A glutamate projecting from a helix is the most distinctive residue of this site, because the starting nanobody's CDR2 loop gathers around it and hydrogen bonds to it through its own backbone. The target is a putative lipoprotein from Geobacteraceae, and the binder is a nanobody (VHH) of 121 residues. All structures and binding effects described here are computed, and none has been measured.

Target sequence: MKKSALLMMLFLALATACSSGEDKSKELFQTAQLEENQNNIEHAKQLYKEIVTKYPKSKLAKQAQERLDSL

Starting design: QVQLVESGGGSVQAGGSLRLSCAASGYIENIVGMAWFRQAPGKGDERVAVIMRITGNTNYADSVKGRFTISQDNAKNTVYLQMNSLKPEDTALYYCASFDPGSRSGTYNNWGQGTQVTVSS

The predicted pose of the binder on its target:
Amino acid sequence: MKKSALLMMLFLALATACSSGEDKSKELFQTAQLEENQNNIEHAKQLYKEIVTKYPKSKLAKQAQERLDSL
Amino acid sequence: QVQLVESGGGSVQAGGSLRLSCAASGYIENIVGMAWFRQAPGKGDERVAVIMRITGNTNYADSVKGRFTISQDNAKNTVYLQMNSLKPEDTALYYCASFDPGSRSGTYNNWGQGTQVTVSS
Repeated sequence: MKKSALLMMLFLALATACSSGEDKSKELFQTAQLEENQNNIEHAKQLYKEIVTKYPKSKLAKQAQERLDSL
Repeated sequence: QVQLVESGGGSVQAGGSLRLSCAASGYIENIVGMAWFRQAPGKGDERVAVIMRITGNTNYADSVKGRFTISQDNAKNTVYLQMNSLKPEDTALYYCASFDPGSRSGTYNNWGQGTQVTVSS
């Protein structure tokens, strides 16, 4: 296999992994927002904490930390 | 549009078990999570359990922890509630709900009609 084809396959795998982590962090964030609006604050905090700890590079990690700090 | 259909309710003696199912159909690809609620006579609604579709994370009401288990089969678009060690106070109409936060509503958007669970002492 050519090096450029291998790099392309590796990049695609990393992009897929980032998308999967982004999908999981989005799900957690959307659920946490639901939990806040339903006054389930302890569960909302758990979900925001999971985003920050498991998905620190997610676009939502900063927003999750801000929500944690406000709760 | 999403339809939710519950099944598996019935009457059991205290200490018994039941398994409820909630099958989702229609435009289900944006569902983020599903939950079981119950309404007992003379009481308000209680969310019993919730499960997140992608991560599989769960949360339970304190009243059912250790006795009830929520699970999902995403290939069948079905969520289950395994209810063990049933008590007369578990008698209620059990119904499922889903949320698809597309417009960031922060609410459950779809509701089933429910299945009755009756626990005799």

Numbering is sequential along each chain and follows no antibody scheme. The glutamate is target E27, on an almost entirely helical site. Binder R53, I54 and T55 hydrogen bond to it, while M52 lies against target E27, T31 and L47. In CDR3, binder F99 and Y108 cover target L34, and framework R47 forms a salt bridge with target E35. Each variant is made from the working design, the best so far, and compared with it.

The first variant combines V50A and M52F, both in CDR2, and is predicted to weaken the interaction with the target. Binder V50 only grazes target H43, whereas M52 is well seated among E27, T31 and L47. The variant has no reliable modelled pose, so its contacts cannot be read. A rigid ring may fit poorly where flexible methionine lay, but the shortening at position 50 could also be responsible.

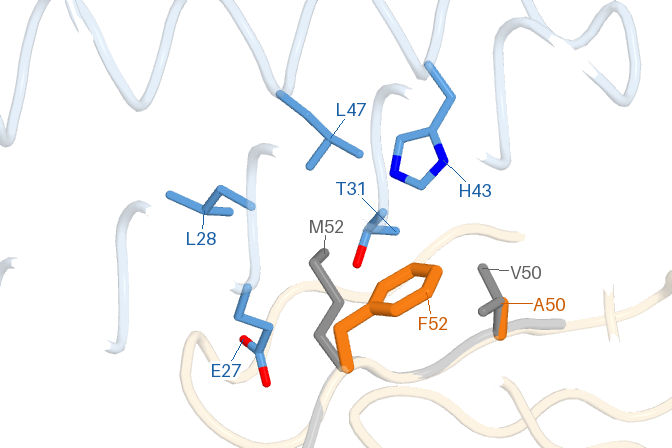
V50A and M52F laid onto the earlier design's pose near target E27, T31, H43 and L47, with old side chains gray, new ones orange and target residues blue. Only one of the repeated predictions is pictured each time, with dashes for its possible hydrogen bonds; a bond that most other predictions lack is treated as absent in the text.

For this binder, M52G with I54V is expected to hinder binding severely. Again no dependable pose emerges. Glycine removes the side chain that rested on target E27, T31 and L47, and valine shortens another that lay against E27. Loss of packing around the glutamate is a plausible cause, though the two edits cannot be separated.

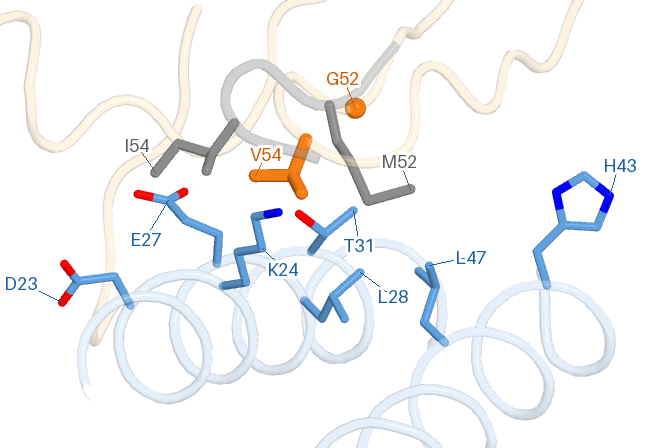
M52G and I54V with target D23, K24, E27, T31 and L47.

The calculations indicate that G106L, in CDR3, favors complex formation. The glycine offered only a backbone hydrogen bond to target Q38. Leucine keeps it, adds a backbone bond to N37, and packs against Q33 and N37, while binder F99 shifts from target T31 to Q30. Even polar residues have carbon atoms that a nonpolar neighbour can cover, which may account for the gain. G106L enters the working design.

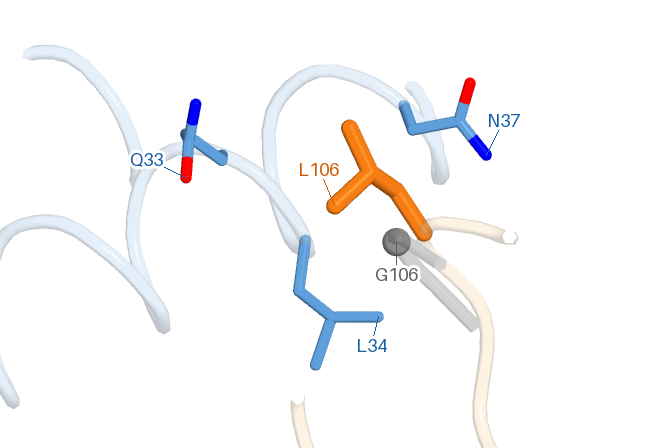
G106L with target Q33, L34 and N37.

With T58D, the nanobody is predicted to bind about as tightly as the working design. This CDR2 residue only brushes target H43, whether threonine or aspartate. The new charge seems to find neither a partner nor a conflict, and the edit is not kept.

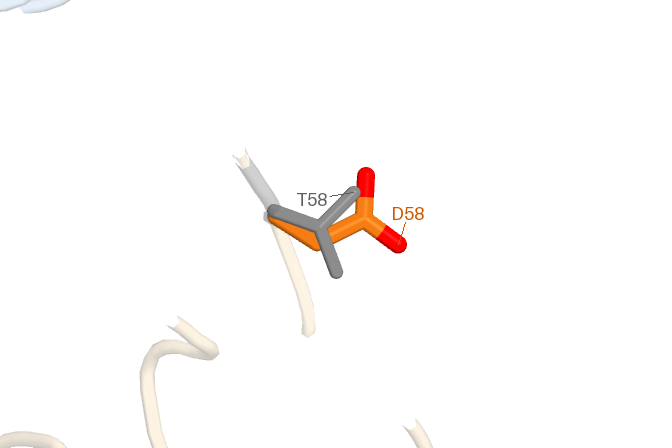
T58D, with no target residue near enough to be drawn.

Taken together, N59V and Y108F weaken the modelled interaction. Valine at binder position 59 lies on target H43 as asparagine did. Phenylalanine at 108 still covers target L34 but loses the tyrosine's contact with Q38, and binder M52 loses a contact it has with L28 in the working design. The missing hydroxyl may matter, but so may the loss of a polar group at 59. Neither edit is retained.

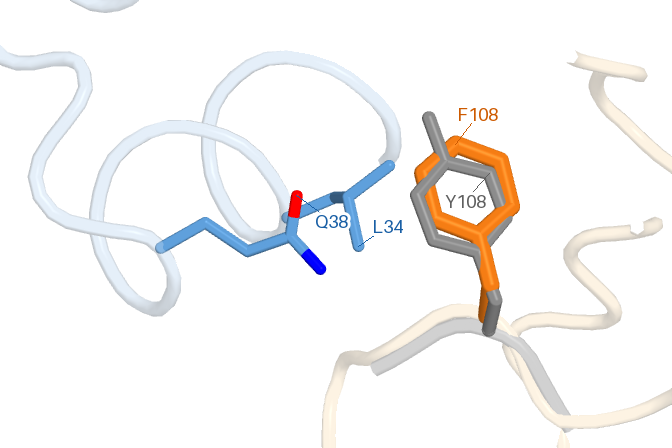
Y108F with target L34 and Q38, the old binder laid onto the new pose.

For this binder, I54N is predicted to hinder binding greatly. In the working design, the isoleucine packs along target D23, K24 and E27. Asparagine keeps the backbone bond to E27 and even adds a side-chain hydrogen bond to it, but leaves D23 and K24, while binder R53 loses its backbone bond to E27. The new polar contact appears to be poor compensation for nonpolar packing and an undisturbed loop.

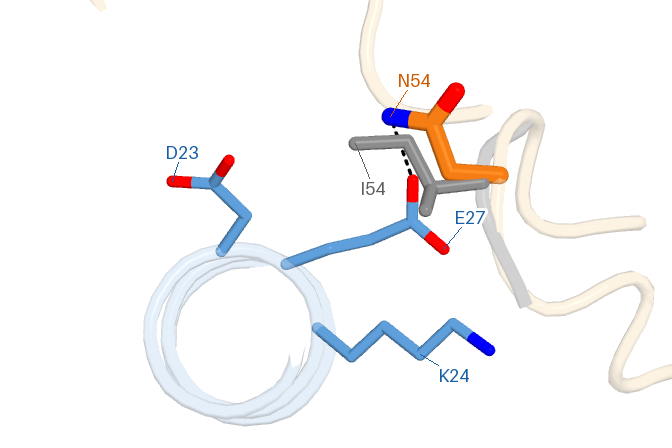
I54N with target D23, K24 and E27.

The calculations show M52L favoring the complex. Leucine preserves the methionine's packing on target E27, L28 and T31 and gives up L47, so added contact does not explain the improvement. A branched, less flexible side chain may simply fit this part of the helix better. M52L is carried forward.

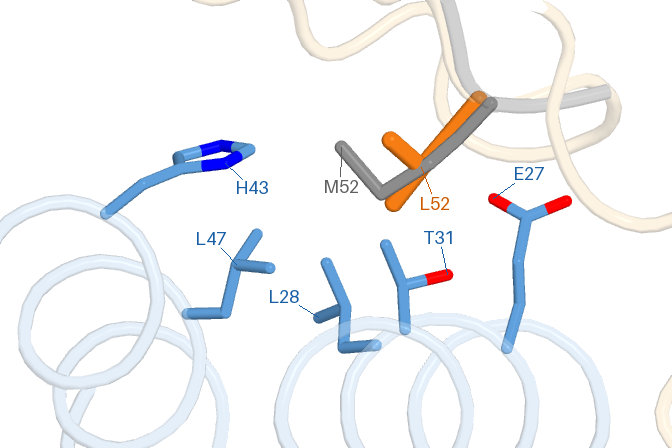
M52L with target E27, L28, T31, H43 and L47.

With L52Y, the nanobody is expected to bind far more loosely. Tyrosine stays on target E27 and T31 and reaches E35 with a hydrogen bond, but loses the leucine's contact with L28. The ring is probably too long and flat for this space, and the hydrogen bond does not rescue it. Leucine remains.

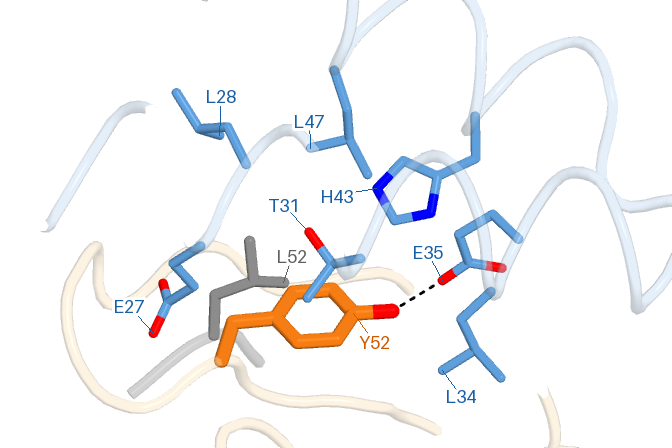
L52Y with target E27, L28, T31, E35 and neighbouring residues.

The main predicted effect of Y108D is a much weaker interaction. The tyrosine covers target L34, whereas aspartate makes no persistent contact. The losses spread: binder L52 leaves target L28, F99 leaves Q30, and L106 leaves Q33. A short, charged side chain is poorly suited to covering a leucine, and the distant changes suggest that the ring helps to seat the whole binder.

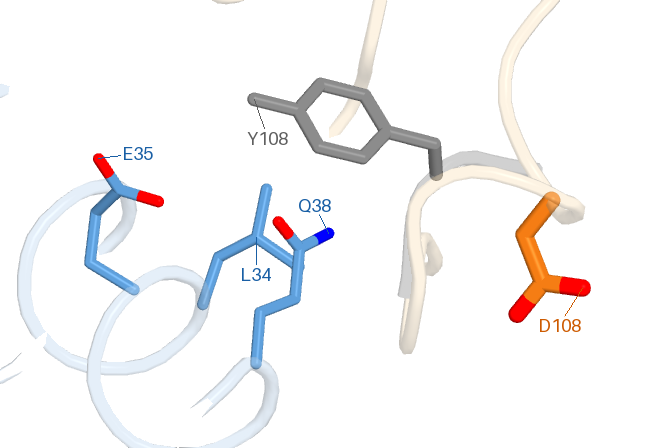
Y108D with target L34, E35 and Q38.

For this binder, the pairing of I54L and F99Y helps predicted binding. Leucine at 54 retains packing on target D23 and K24 and the backbone bond to E27, though it no longer packs on E27. Tyrosine at 99 stays on target L34 and leaves Q30. These contacts do not explain the gain, and neither edit can be credited alone. Both are conservative changes, and both join the working design.

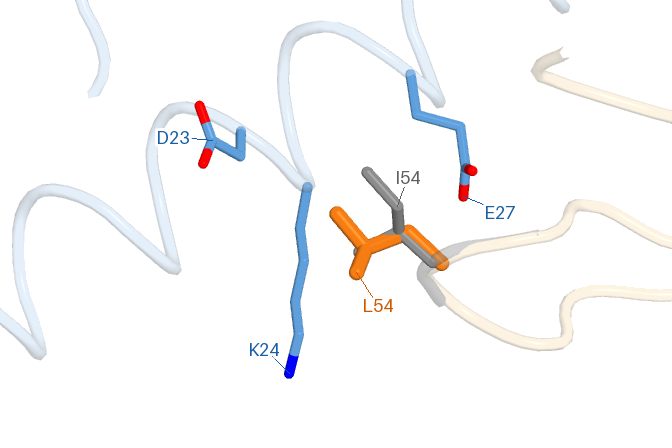
I54L with target D23, K24 and E27.

According to the calculations, Y108N strongly disfavors complex formation. The tyrosine's cover of target L34 is removed, and the variant cannot be placed on the target with confidence. Since asparagine is neutral, the earlier result with aspartate is unlikely to reflect charge alone; the missing ring is the common factor.

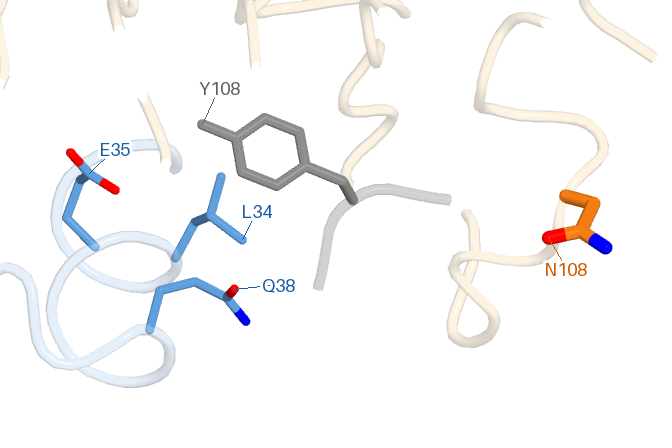
Y108N laid onto the earlier design's pose, with target L34, E35 and Q38.

With N57R, in CDR2, the modelled binding is about as tight as before. Asparagine hydrogen bonds to target H43 and E50 and rests on L47. Arginine keeps the L47 contact and forms a salt bridge with E50, but gives up H43. One polar arrangement seems to have been traded for another of similar value, and N57 stays.

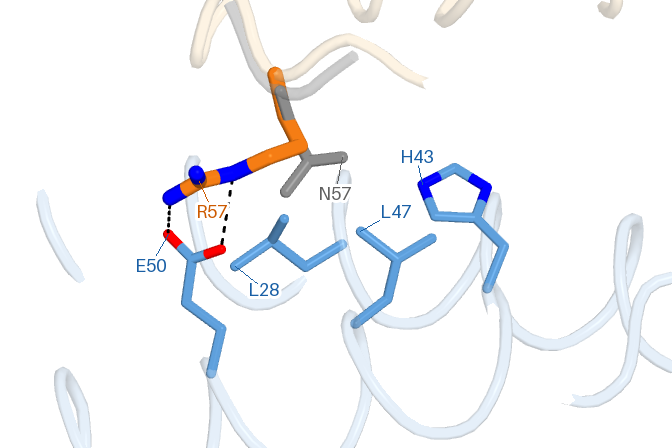
N57R with target L28, H43, L47 and E50.

The edit V50I strengthens the predicted interaction. Valine lies at the margin of contact with target E35 and H43, and isoleucine extends that light touch to T31. So small a change explains little, although the extra methyl group may fill a gap or support the neighbouring binder residues. V50I is adopted.

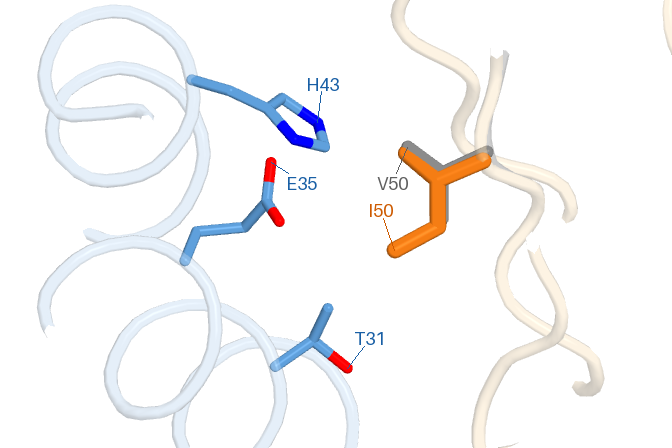
V50I with target T31, E35 and H43.

For the binder as it now stands, L52Y is predicted to hinder binding severely. The ring abandons the leucine's contacts with target E27 and L28 and lies against T31, E35, H43 and L47, hydrogen bonding to E35. Binder T107 gains a hydrogen bond to target Q38, but R53 loses its backbone bond to E27 and N57 its bond to H43. As with the earlier tyrosine, L28 is vacated, suggesting that a wider spread of contacts cannot make up for a poor fit.

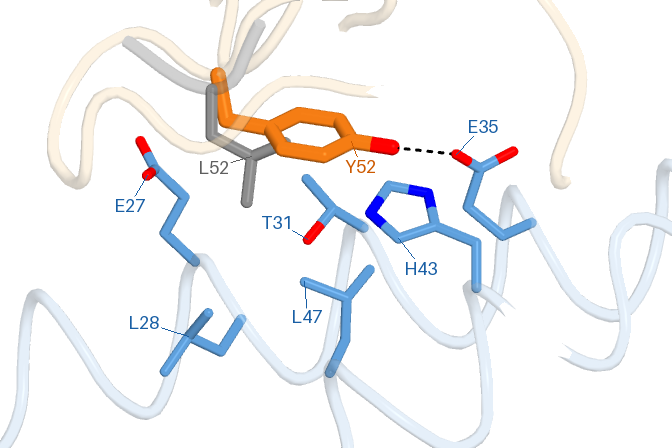
L52Y with target E27, L28, T31, E35, H43 and L47.

The calculations indicate that Y108H greatly disfavors the complex. Tyrosine here packs on target L34 and Q38, but histidine keeps no lasting hold on the target. Binder L52 also loses L28, and L106 loses both its packing on Q33 and its backbone bond to N37. A ring as such is apparently insufficient, histidine being probably too small and polar for the role.

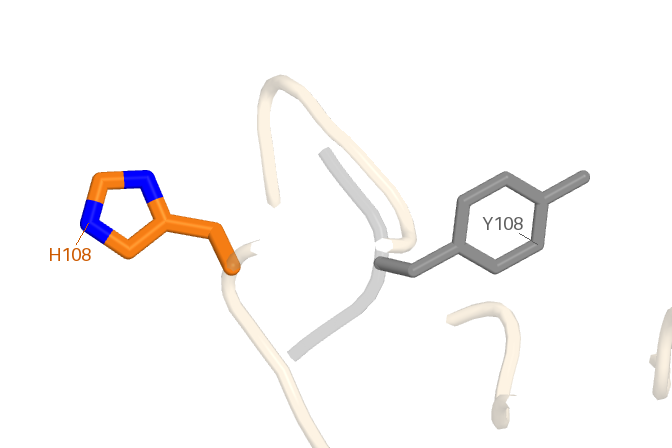
Y108H with the old binder laid onto the new pose and no target residue near enough to be drawn.

With L106V, the nanobody is expected to bind much as the working design does. Valine still packs on target N37 but loses Q33 and the backbone bonds to N37 and Q38, while binder Y99 gains packing on Q30 and a hydrogen bond to its backbone. These changes may offset each other, or a nonpolar side chain against N37 may supply most of the advantage over glycine. L106 is retained.

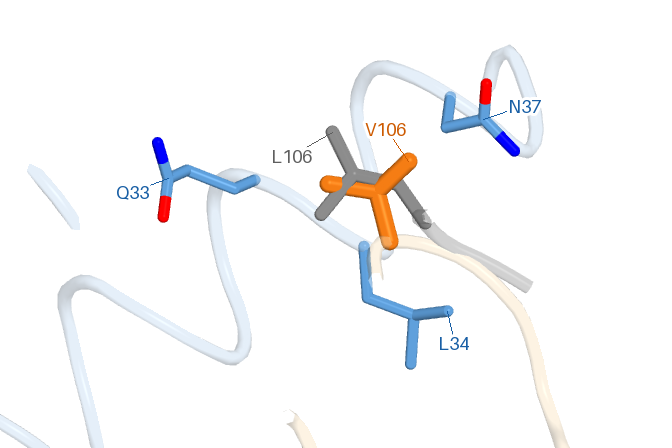
L106V with target Q33, L34 and N37.

The best design overall therefore carries V50I, M52L, I54L, F99Y and G106L. It is predicted to bind far better than the starting design, and its interface is modelled with confidence.

Final design: QVQLVESGGGSVQAGGSLRLSCAASGYIENIVGMAWFRQAPGKGDERVAIILRLTGNTNYADSVKGRFTISQDNAKNTVYLQMNSLKPEDTALYYCASYDPGSRSLTYNNWGQGTQVTVSS

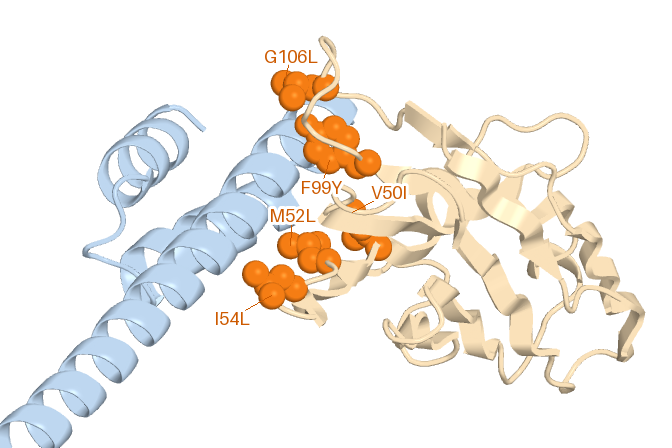
The whole final complex, with the target pale blue, the binder pale orange and the side chains that differ from the start as orange spheres.

The predictions favor a binder that holds this helical face at both target E27 and target L34. At E27, they favor keeping the backbone hydrogen bonds from binder positions 53 to 55 and the additional bond from T55, flanked by aliphatic side chains. Leucine is the best residue tried at 52, against target E27, L28 and T31. Leucine or isoleucine at 54 covers target D23 and K24, and isoleucine is preferred to valine at 50.

At target L34, the predictions favor large aromatic residues, with tyrosine at binder position 108 and tyrosine or phenylalanine at 99, together with leucine or valine at 106 against target N37. Binder R47 pairs with target E35 in both the starting and final designs, though its contribution is untested. The polar edge is more tolerant, accepting asparagine or arginine at 57 and threonine or aspartate at 58. The changes to avoid are tyrosine at 52, asparagine at 54, and smaller polar or charged residues at 108. On this target, a new hydrogen bond is not predicted to repay the loss of well-fitted nonpolar packing.